Scientist: The target is a bacterial phosphotransferase system EIIB component type 2/3 domain-containing protein.

Its sequence is: MPSVNGSDVKKLVIACDAGMGSSVMVASTLRSKLASQGVEVVHTPVSEIPADATVVMCHAGLAARATSTAPHAVVVPFSIFIGDPAFTKVENAIKNGETLES

The starting minibinder is: SNHSPAEDAMYLALLKLGVKIAKKLKREYQAAPTAELRFELIIIVRFIKSLLRKMGGVELSEEDQKTIDDIKALIN

Folding the sequences together gives this model.
């Protein structure tokens, strides 16, 4: 039910579990790709997602926990850490002002 | 190794990306040391070590190994 226009996204949260090397990699990659868009990209443990988060990306295995922690956020899960369509979807929505929905 | 060719290619791609990101984080940390950047460096070094272990017998280039060693010294 949550949705957001990508042009309104100010902060993109990458949610992770403990032992988070892949989440550092995802966040750094997205920061580089979104540098010109003025979007802050952060990573945080799934239990610490801010309640006012608007867009959260996480591995599909964490999606239910992310939704429980931030019920107002658009949660966009990914299954693979390199090349998942979820990354392109979020990037394009932010760049082109497209709608992201849970 | 015990991995299929597709798995080997995936691990190699992750390793190359991990080293690239480690170099970027090292530059950022040297420019402005913060606790958050130190934590990310600890994590990315551990991730690279884990990948190398899974790949069995793969070694970093001398240049890349020096990068990892320099990071360890910076965050000690």
């Amino acid at each position: 039910m949550p949705s957001v226009n990508g042009s309104d996204v100010k902060k993109l949260v990458i949610a992770c579990d403990a032992g988070m090397g892949s989440s550092v990699m995802v966040a750094s990659t997205l920061r580089s790709k979104l540098a010109s868009q003025g979007v802050e990209v952060v990573h945080t443990p799934v239990s610490e997602i801010p309640a006012d988060a608007t867009v959260v990306m996480c591995h599909a295995g964490l999606a239910a926990r992310a939704t429980s922690t931030a019920p107002h956020a658009v949660v966009v899960p990914f299954s693979i850490f390199i090349g998942d369509p979820a990354f392109t979807k979020v990037e394009n929505a932010i760049k082109n002002g497209e709608t992201l929905e849970s | 190794s015990n991995h299929s060719p597709a798995e080997d290619a995936m691990y190699l791609a992750l390793l190359k990306l991990g080293v690239k990101i480690a170099k970027k984080l090292k530059r950022e940390y040297q420019a402005a040391p913060t606790a958050e950047l130190r934590f990310e460096l600890i994590i990315i070094v551990r991730f690279i070590k884990s990948l190398l272990r899974k790949m069995g017998g793969v070694e970093l280039s001398e240049e890349d190994q020096k990068t990892i060693d320099d990071i360890k010294a910076l965050i000690n």

All structures here are computed, and every verdict on binding comes from assessing those models rather than from measurement.

What does L14H+G18A do to the binder?

Colleague: It is predicted to improve binding and becomes the incumbent. On the binder's first helix, H14 rests against target M25 and I82, as leucine did, while A18 adds a light touch on target M25. Alanine also generally stabilizes a helix relative to glycine, but either replacement could be responsible.

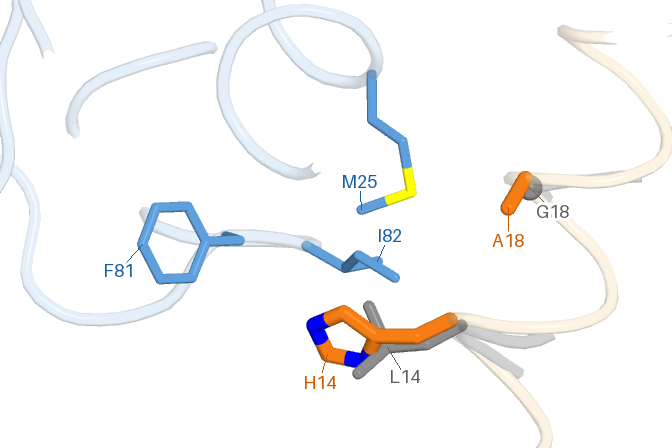
L14H+G18A is shown with old side chains in gray, new ones in orange, and target M25, F81 and I82 in blue. Here and below, any dashes link polar atoms that lie close in one sampled model; only those that persist from model to model count as bonds in the text.

Scientist: What about adding L25Y+E40Q?

Colleague: That mutant ranks far lower, with no reliable placement on the target. In the incumbent, L25 grazes target V24, while E40, on the second helix, forms a salt bridge with target R31 and a hydrogen bond with target H43. Glutamine removes the charge and tyrosine adds bulk, and either might hurt.

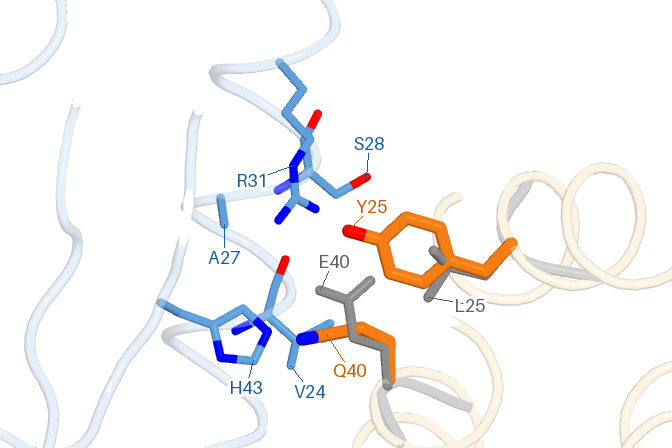
L25Y+E40Q is overlaid on the incumbent's pose near target V24, S28, R31 and H43.

Scientist: How does A13W+H14F fare?

Colleague: The modelled interaction gets weaker. Despite its size, binder W13 only brushes target I82, as alanine did, and F14 keeps histidine's partners. Binder E36 gains contacts, including a salt bridge to target R31, but binder L17 loses target I82. The new contacts may not make up for that lost hydrophobic packing.

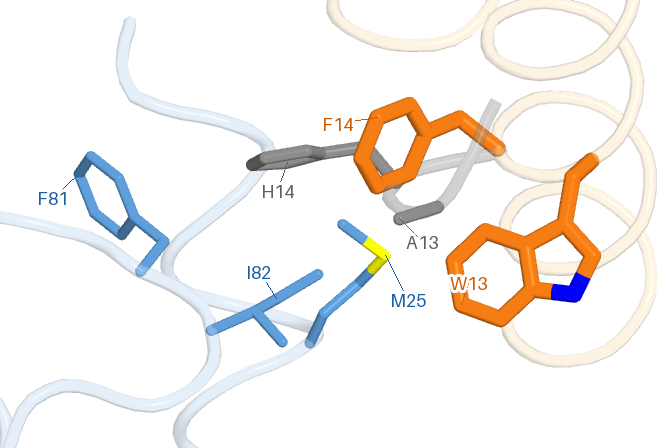
A13W+H14F appears beside target M25, F81 and I82.

Scientist: And E40R on its own?

Colleague: It is a large predicted loss, and the model finds no convincing complex. Binder E40 lies against target V24 and H43 and pairs with target R31. Arginine would put a longer, positive side chain near that positive partner, so repulsion and crowding are both plausible.

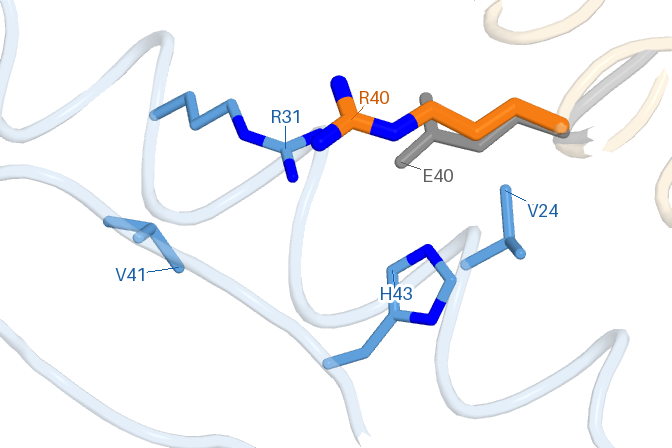
E40R is superimposed on the incumbent's pose beside target V24, R31 and H43.

Scientist: What happens with A13L+F47M?

Colleague: It is predicted to impair binding, and the binder sits differently. Its L13 loses alanine's faint touch on target I82. On the second helix, F47 covers target G21, S22 and M25, whereas M47 leaves G21 and reaches target F81 and I82. A flat ring may suit the exposed backbone at a glycine better than a flexible chain does, though this pair cannot establish that.

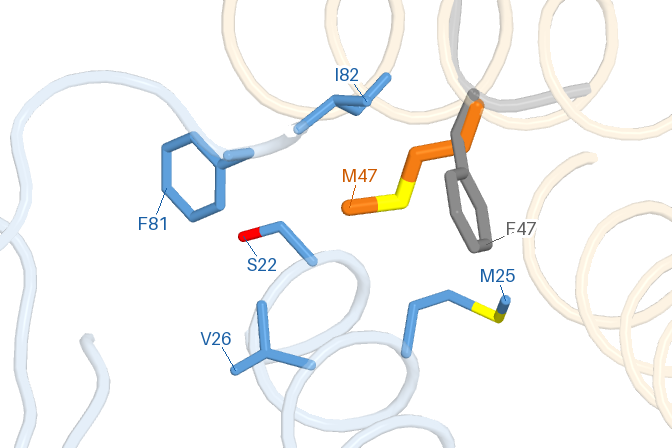
F47M is shown near target S22, M25, F81 and I82, with the old binder laid onto the new pose.

Scientist: Where does I21W rank?

Colleague: Far lower, without a dependable binding orientation. Binder I21, on the first helix, fits against M25 and S28 of a target helix. I infer that there is too little room between the helices for tryptophan's double ring.

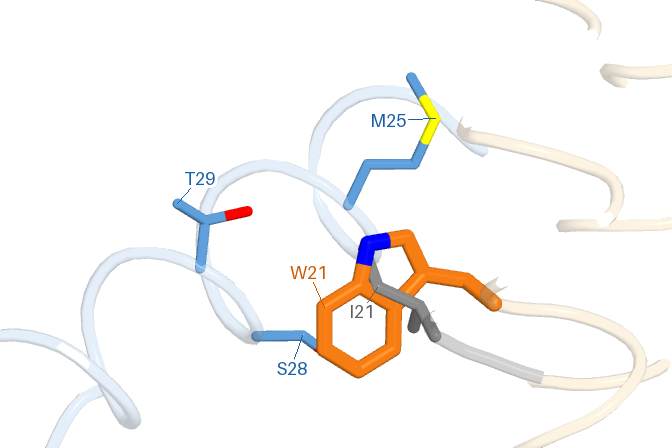
I21W is drawn with target M25, S28 and T29.

Scientist: What does A18Y+I21Q give?

Colleague: A large predicted loss, with the binder's position left uncertain. Tyrosine puts a big ring where binder A18 just reaches target M25, and glutamine puts a longer, polar chain where I21 meets target M25 and S28. Either could disturb the fit.

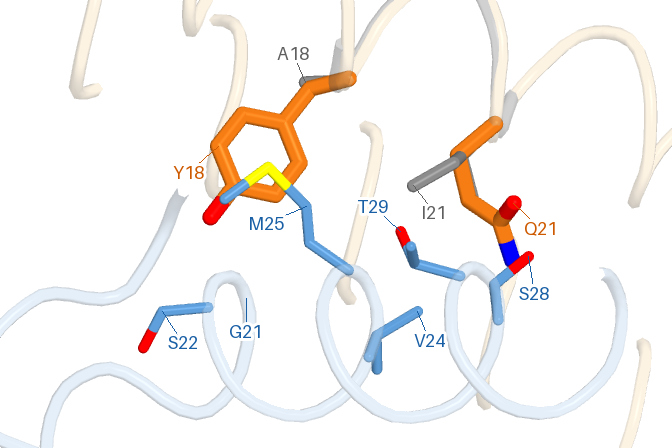
A18Y+I21Q is overlaid on the incumbent's pose near target G21, S22, M25 and S28.

Scientist: How about I21T+F47E?

Colleague: The pair is predicted to be very damaging, and no trustworthy arrangement emerges. Threonine shortens the side chain facing target M25 and S28. Glutamate replaces the ring over target G21, S22 and M25 with a charge, which is generally costly to bury. This mutant alone cannot apportion the blame.

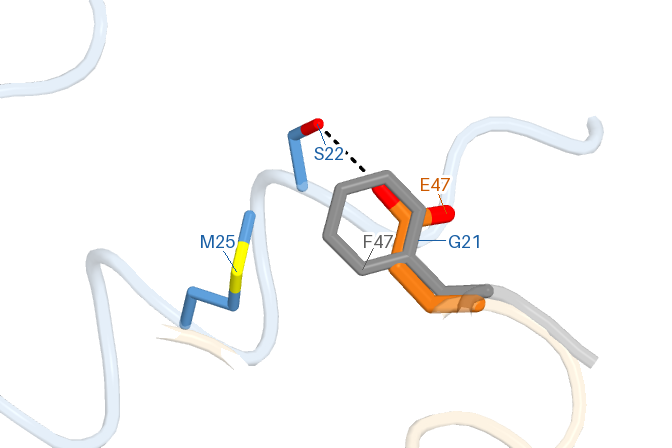
F47E is shown against target G21, S22 and M25.

Scientist: What is the effect of A18R?

Colleague: It ranks lower. Binder R18 hydrogen-bonds to target S22 and the backbone of target M20, in place of alanine's light contact with target M25, but the binder shifts. Accommodating the long side chain may cost more than those bonds return.

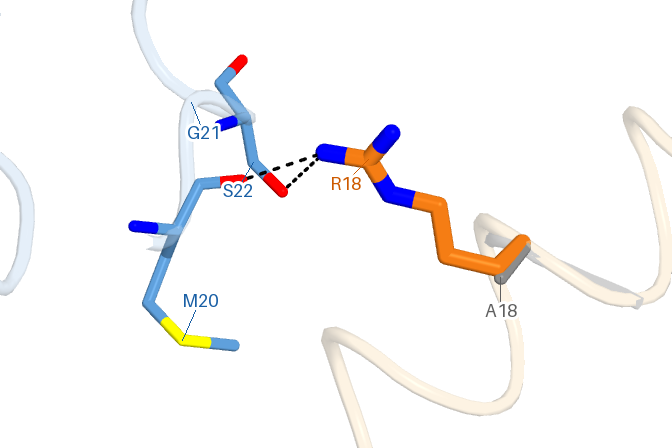
A18R appears with target M20, G21 and S22, the old binder superimposed on the new pose.

Scientist: And I21Y+K24T?

Colleague: The modelled interaction gets much weaker, with no well-defined complex. The incumbent's K24, on the first helix, only skims target S28 and S32, while I21 sits against the target helix. Crowding by tyrosine would agree with the tryptophan result, although K24T may contribute.

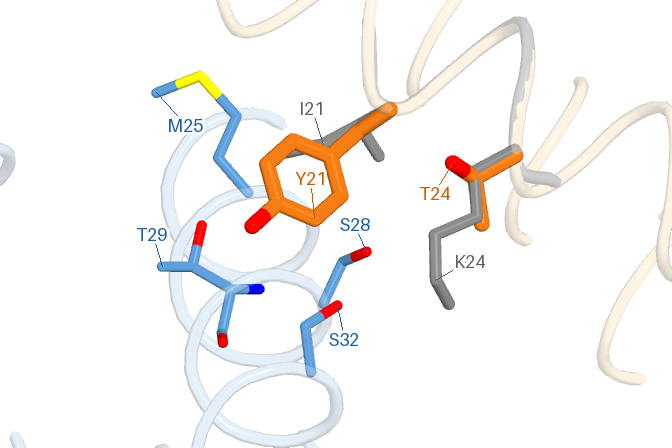
I21Y+K24T is laid onto the incumbent's pose beside target M25, S28, T29 and S32.

Scientist: How does K24T+L25F compare with the incumbent?

Colleague: It ranks far lower and cannot be placed with confidence. Both original residues make only glancing contacts, K24 with target S28 and S32 and L25 with target V24, so the contacts do not explain a loss this large.

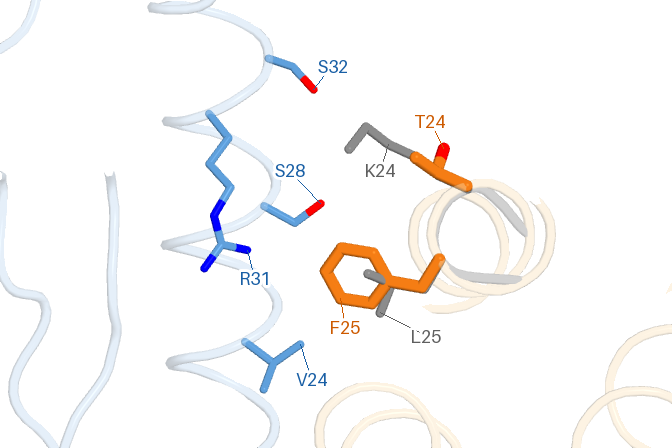
K24T+L25F is overlaid on the incumbent's pose near target V24, S28, R31 and S32.

Scientist: What does I21T do alone?

Colleague: It is predicted to improve binding greatly, and joins H14 and A18 in the incumbent. Binder T21 keeps the contact with target M25 but no longer presses on target S28, which now hydrogen-bonds to binder K24. A smaller branched side chain may let the helices settle together. This also points to F47E as the likely problem in I21T+F47E.

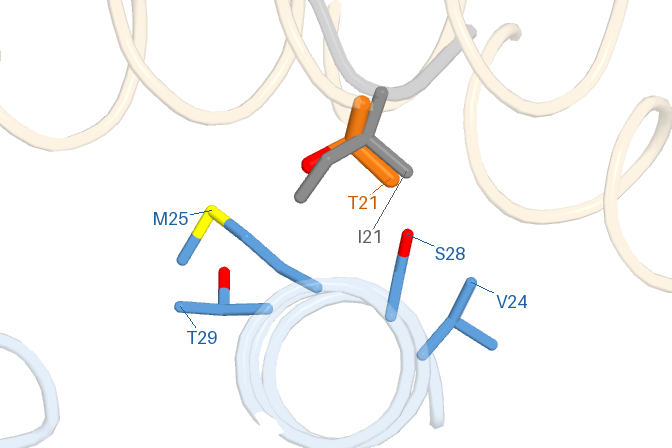
I21T is drawn beside target V24, M25, S28 and T29.

Scientist: From there, what about L25M+I43N?

Colleague: That is a large predicted loss. On the binder's second helix, I43 contacts target M20 and V24, but N43 retains only M20. The new methionine reaches target V24 and binder H14 gains target F81, while binder K24 loses its bond to target S28. A polar amide may suit this hydrophobic patch poorly, though its effect is not isolated.

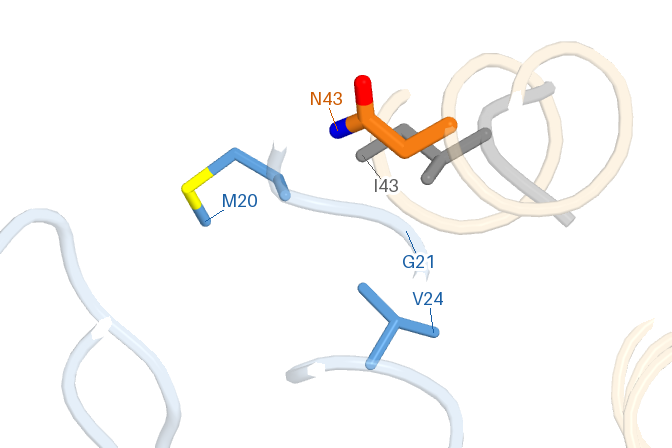
I43N is shown with target M20, G21 and V24.

Scientist: What comes of K24A+F47L?

Colleague: The modelled interaction becomes much weaker. Alanine gives up lysine's hydrogen bond to target S28 and its packing against target S32. Leucine still meets target G21 and M25 but misses S22. Both binder helices lose contact, and both losses may matter.

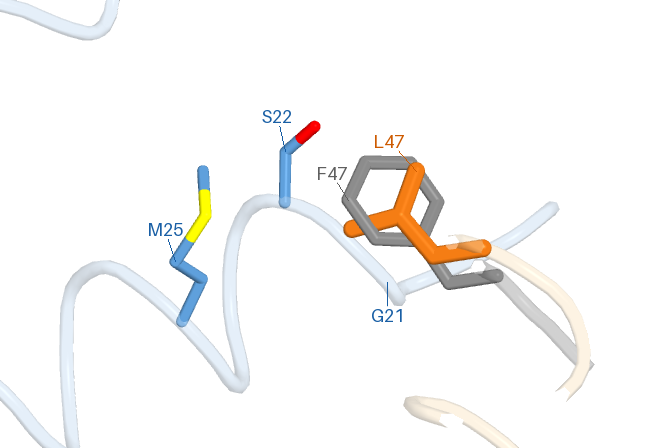
F47L appears against target G21, S22 and M25.

Scientist: And K24S+E40D?

Colleague: This pair is predicted to be advantageous, and both replacements enter the incumbent. Binder D40 keeps the contact with target V24 and the hydrogen bond to target H43, and also nestles against that histidine. Yet the salt bridge to target R31 disappears, and binder S24 only grazes target S28. The shorter acid may fit better beside H43, but the contacts do not fully explain the gain, and neither replacement can take sole credit.

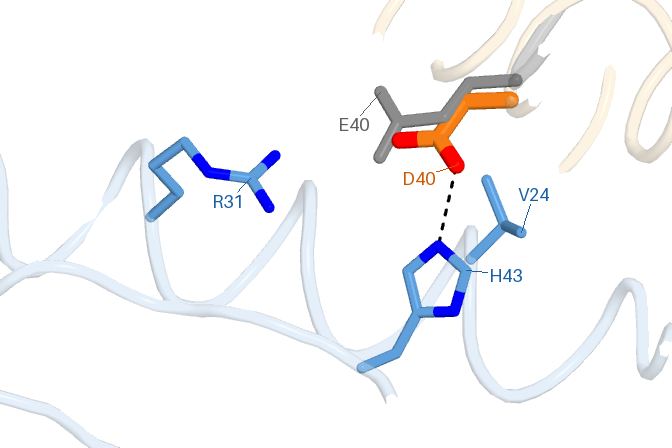
E40D is drawn with target V24, R31 and H43.

Scientist: How does D40R+F47D do?

Colleague: It is predicted to impair binding severely, leaving no credible docking. Arginine removes the acid that bonds to target H43, and aspartate puts a charge where the ring covers target G21, S22 and M25. Both resemble replacements in earlier low-ranking mutants.

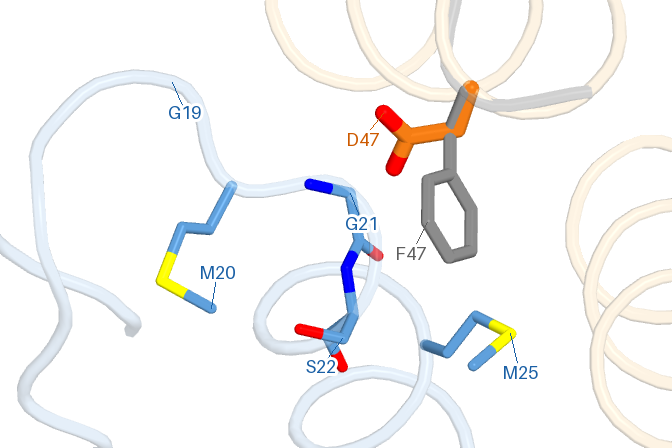
F47D is superimposed on the incumbent's pose near target G19, M20, G21, S22 and M25.

Scientist: What about T21F?

Colleague: It ranks far lower, and its placement is unresolved. The incumbent's T21 tucks against target V24 and M25. As with tryptophan and tyrosine, the likely difficulty is an aromatic ring in a narrow space.

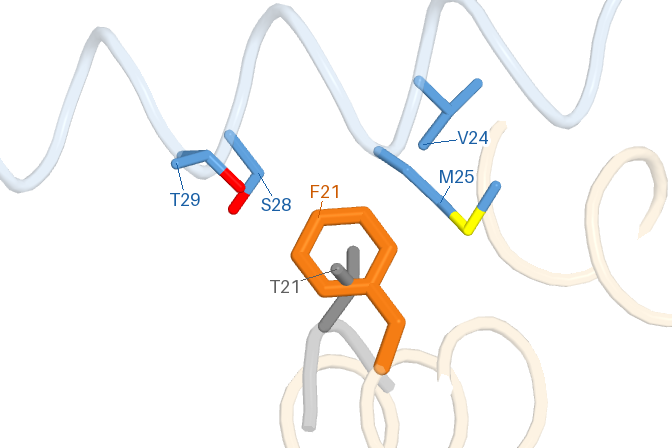
T21F is shown beside target V24, M25, S28 and T29.

Scientist: What does F47L do by itself?

Colleague: The modelled interaction gets weaker. Binder L47 again keeps target G21 and M25 and loses S22. Hydrophobic character alone seems insufficient here, with the broad ring covering more of the target helix than leucine can.

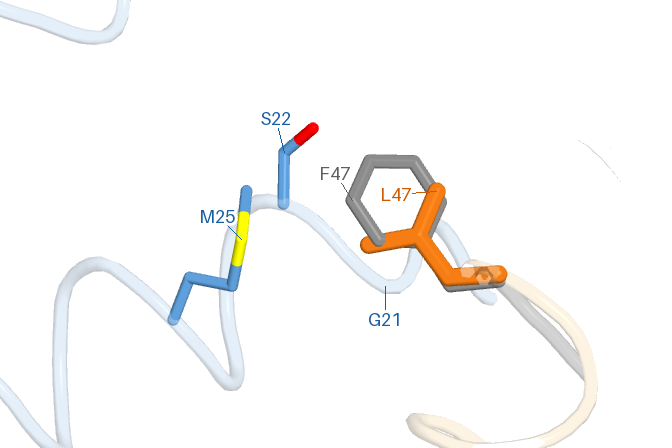
F47L is drawn with target G21, S22 and M25.

Scientist: And H14F+F47G?

Colleague: It is predicted to be highly damaging, with no reliable bound arrangement. The incumbent's H14 lies against target I82, a contact phenylalanine kept in an earlier mutant. Glycine removes the whole side chain facing target G21, S22 and M25 and may loosen the binder's helix, making it the likelier cause.

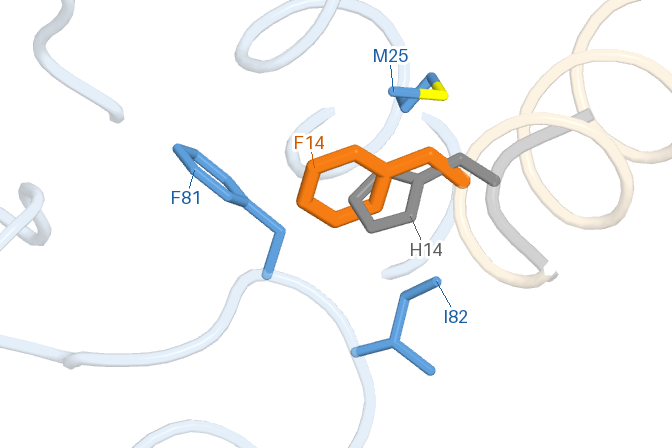
H14F appears near target M25, F81 and I82.

Scientist: Which design ranks highest overall?

Colleague: The one carrying L14H+G18A+I21T+K24S+E40D. It ranks far above the start, and its interface is confidently predicted.

Its sequence is: SNHSPAEDAMYLAHLKLAVKTAKSLKREYQAAPTAELRFDLIIIVRFIKSLLRKMGGVELSEEDQKTIDDIKALIN

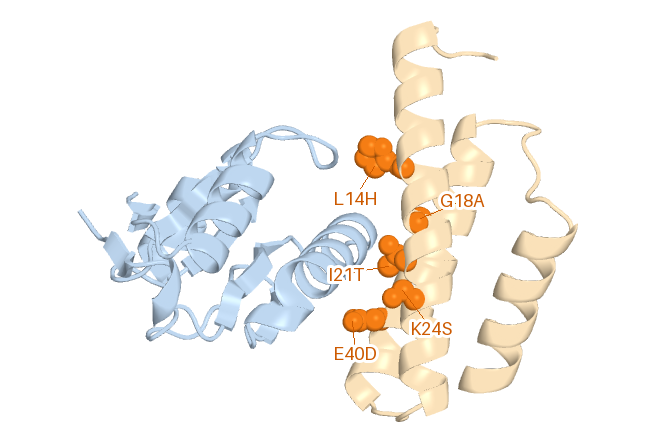
The whole final complex shows the target in pale blue and the binder in pale orange, with side chains that differ from the start as orange spheres.

Scientist: So what does this target want from a binder?

Colleague: The predictions favor two helices fitted closely around target G21, S22, V24 and M25. On the binder's first helix, they favor small side chains: A18 against target M25, and T21 against target V24 and M25. Binder L17 supplies hydrophobic contact with target M25 and I82, and H14 also leans on that loop isoleucine.

On the second helix, they favor aromatic F47 across target G21, S22 and M25, hydrophobic I43 against target G19 and V24, and an acid at position 40 that hydrogen-bonds to target H43. With serine at binder position 24, aspartate serves there without a salt bridge to target R31.

In the binder, the predictions disfavor large residues at 18, aromatic rings at 21, arginine at 40 and giving up the ring at 47. Evidence from paired replacements also suggests keeping A13, L25 and I43. Extra contacts are not enough in themselves, since several mutants gain some and still rank lower.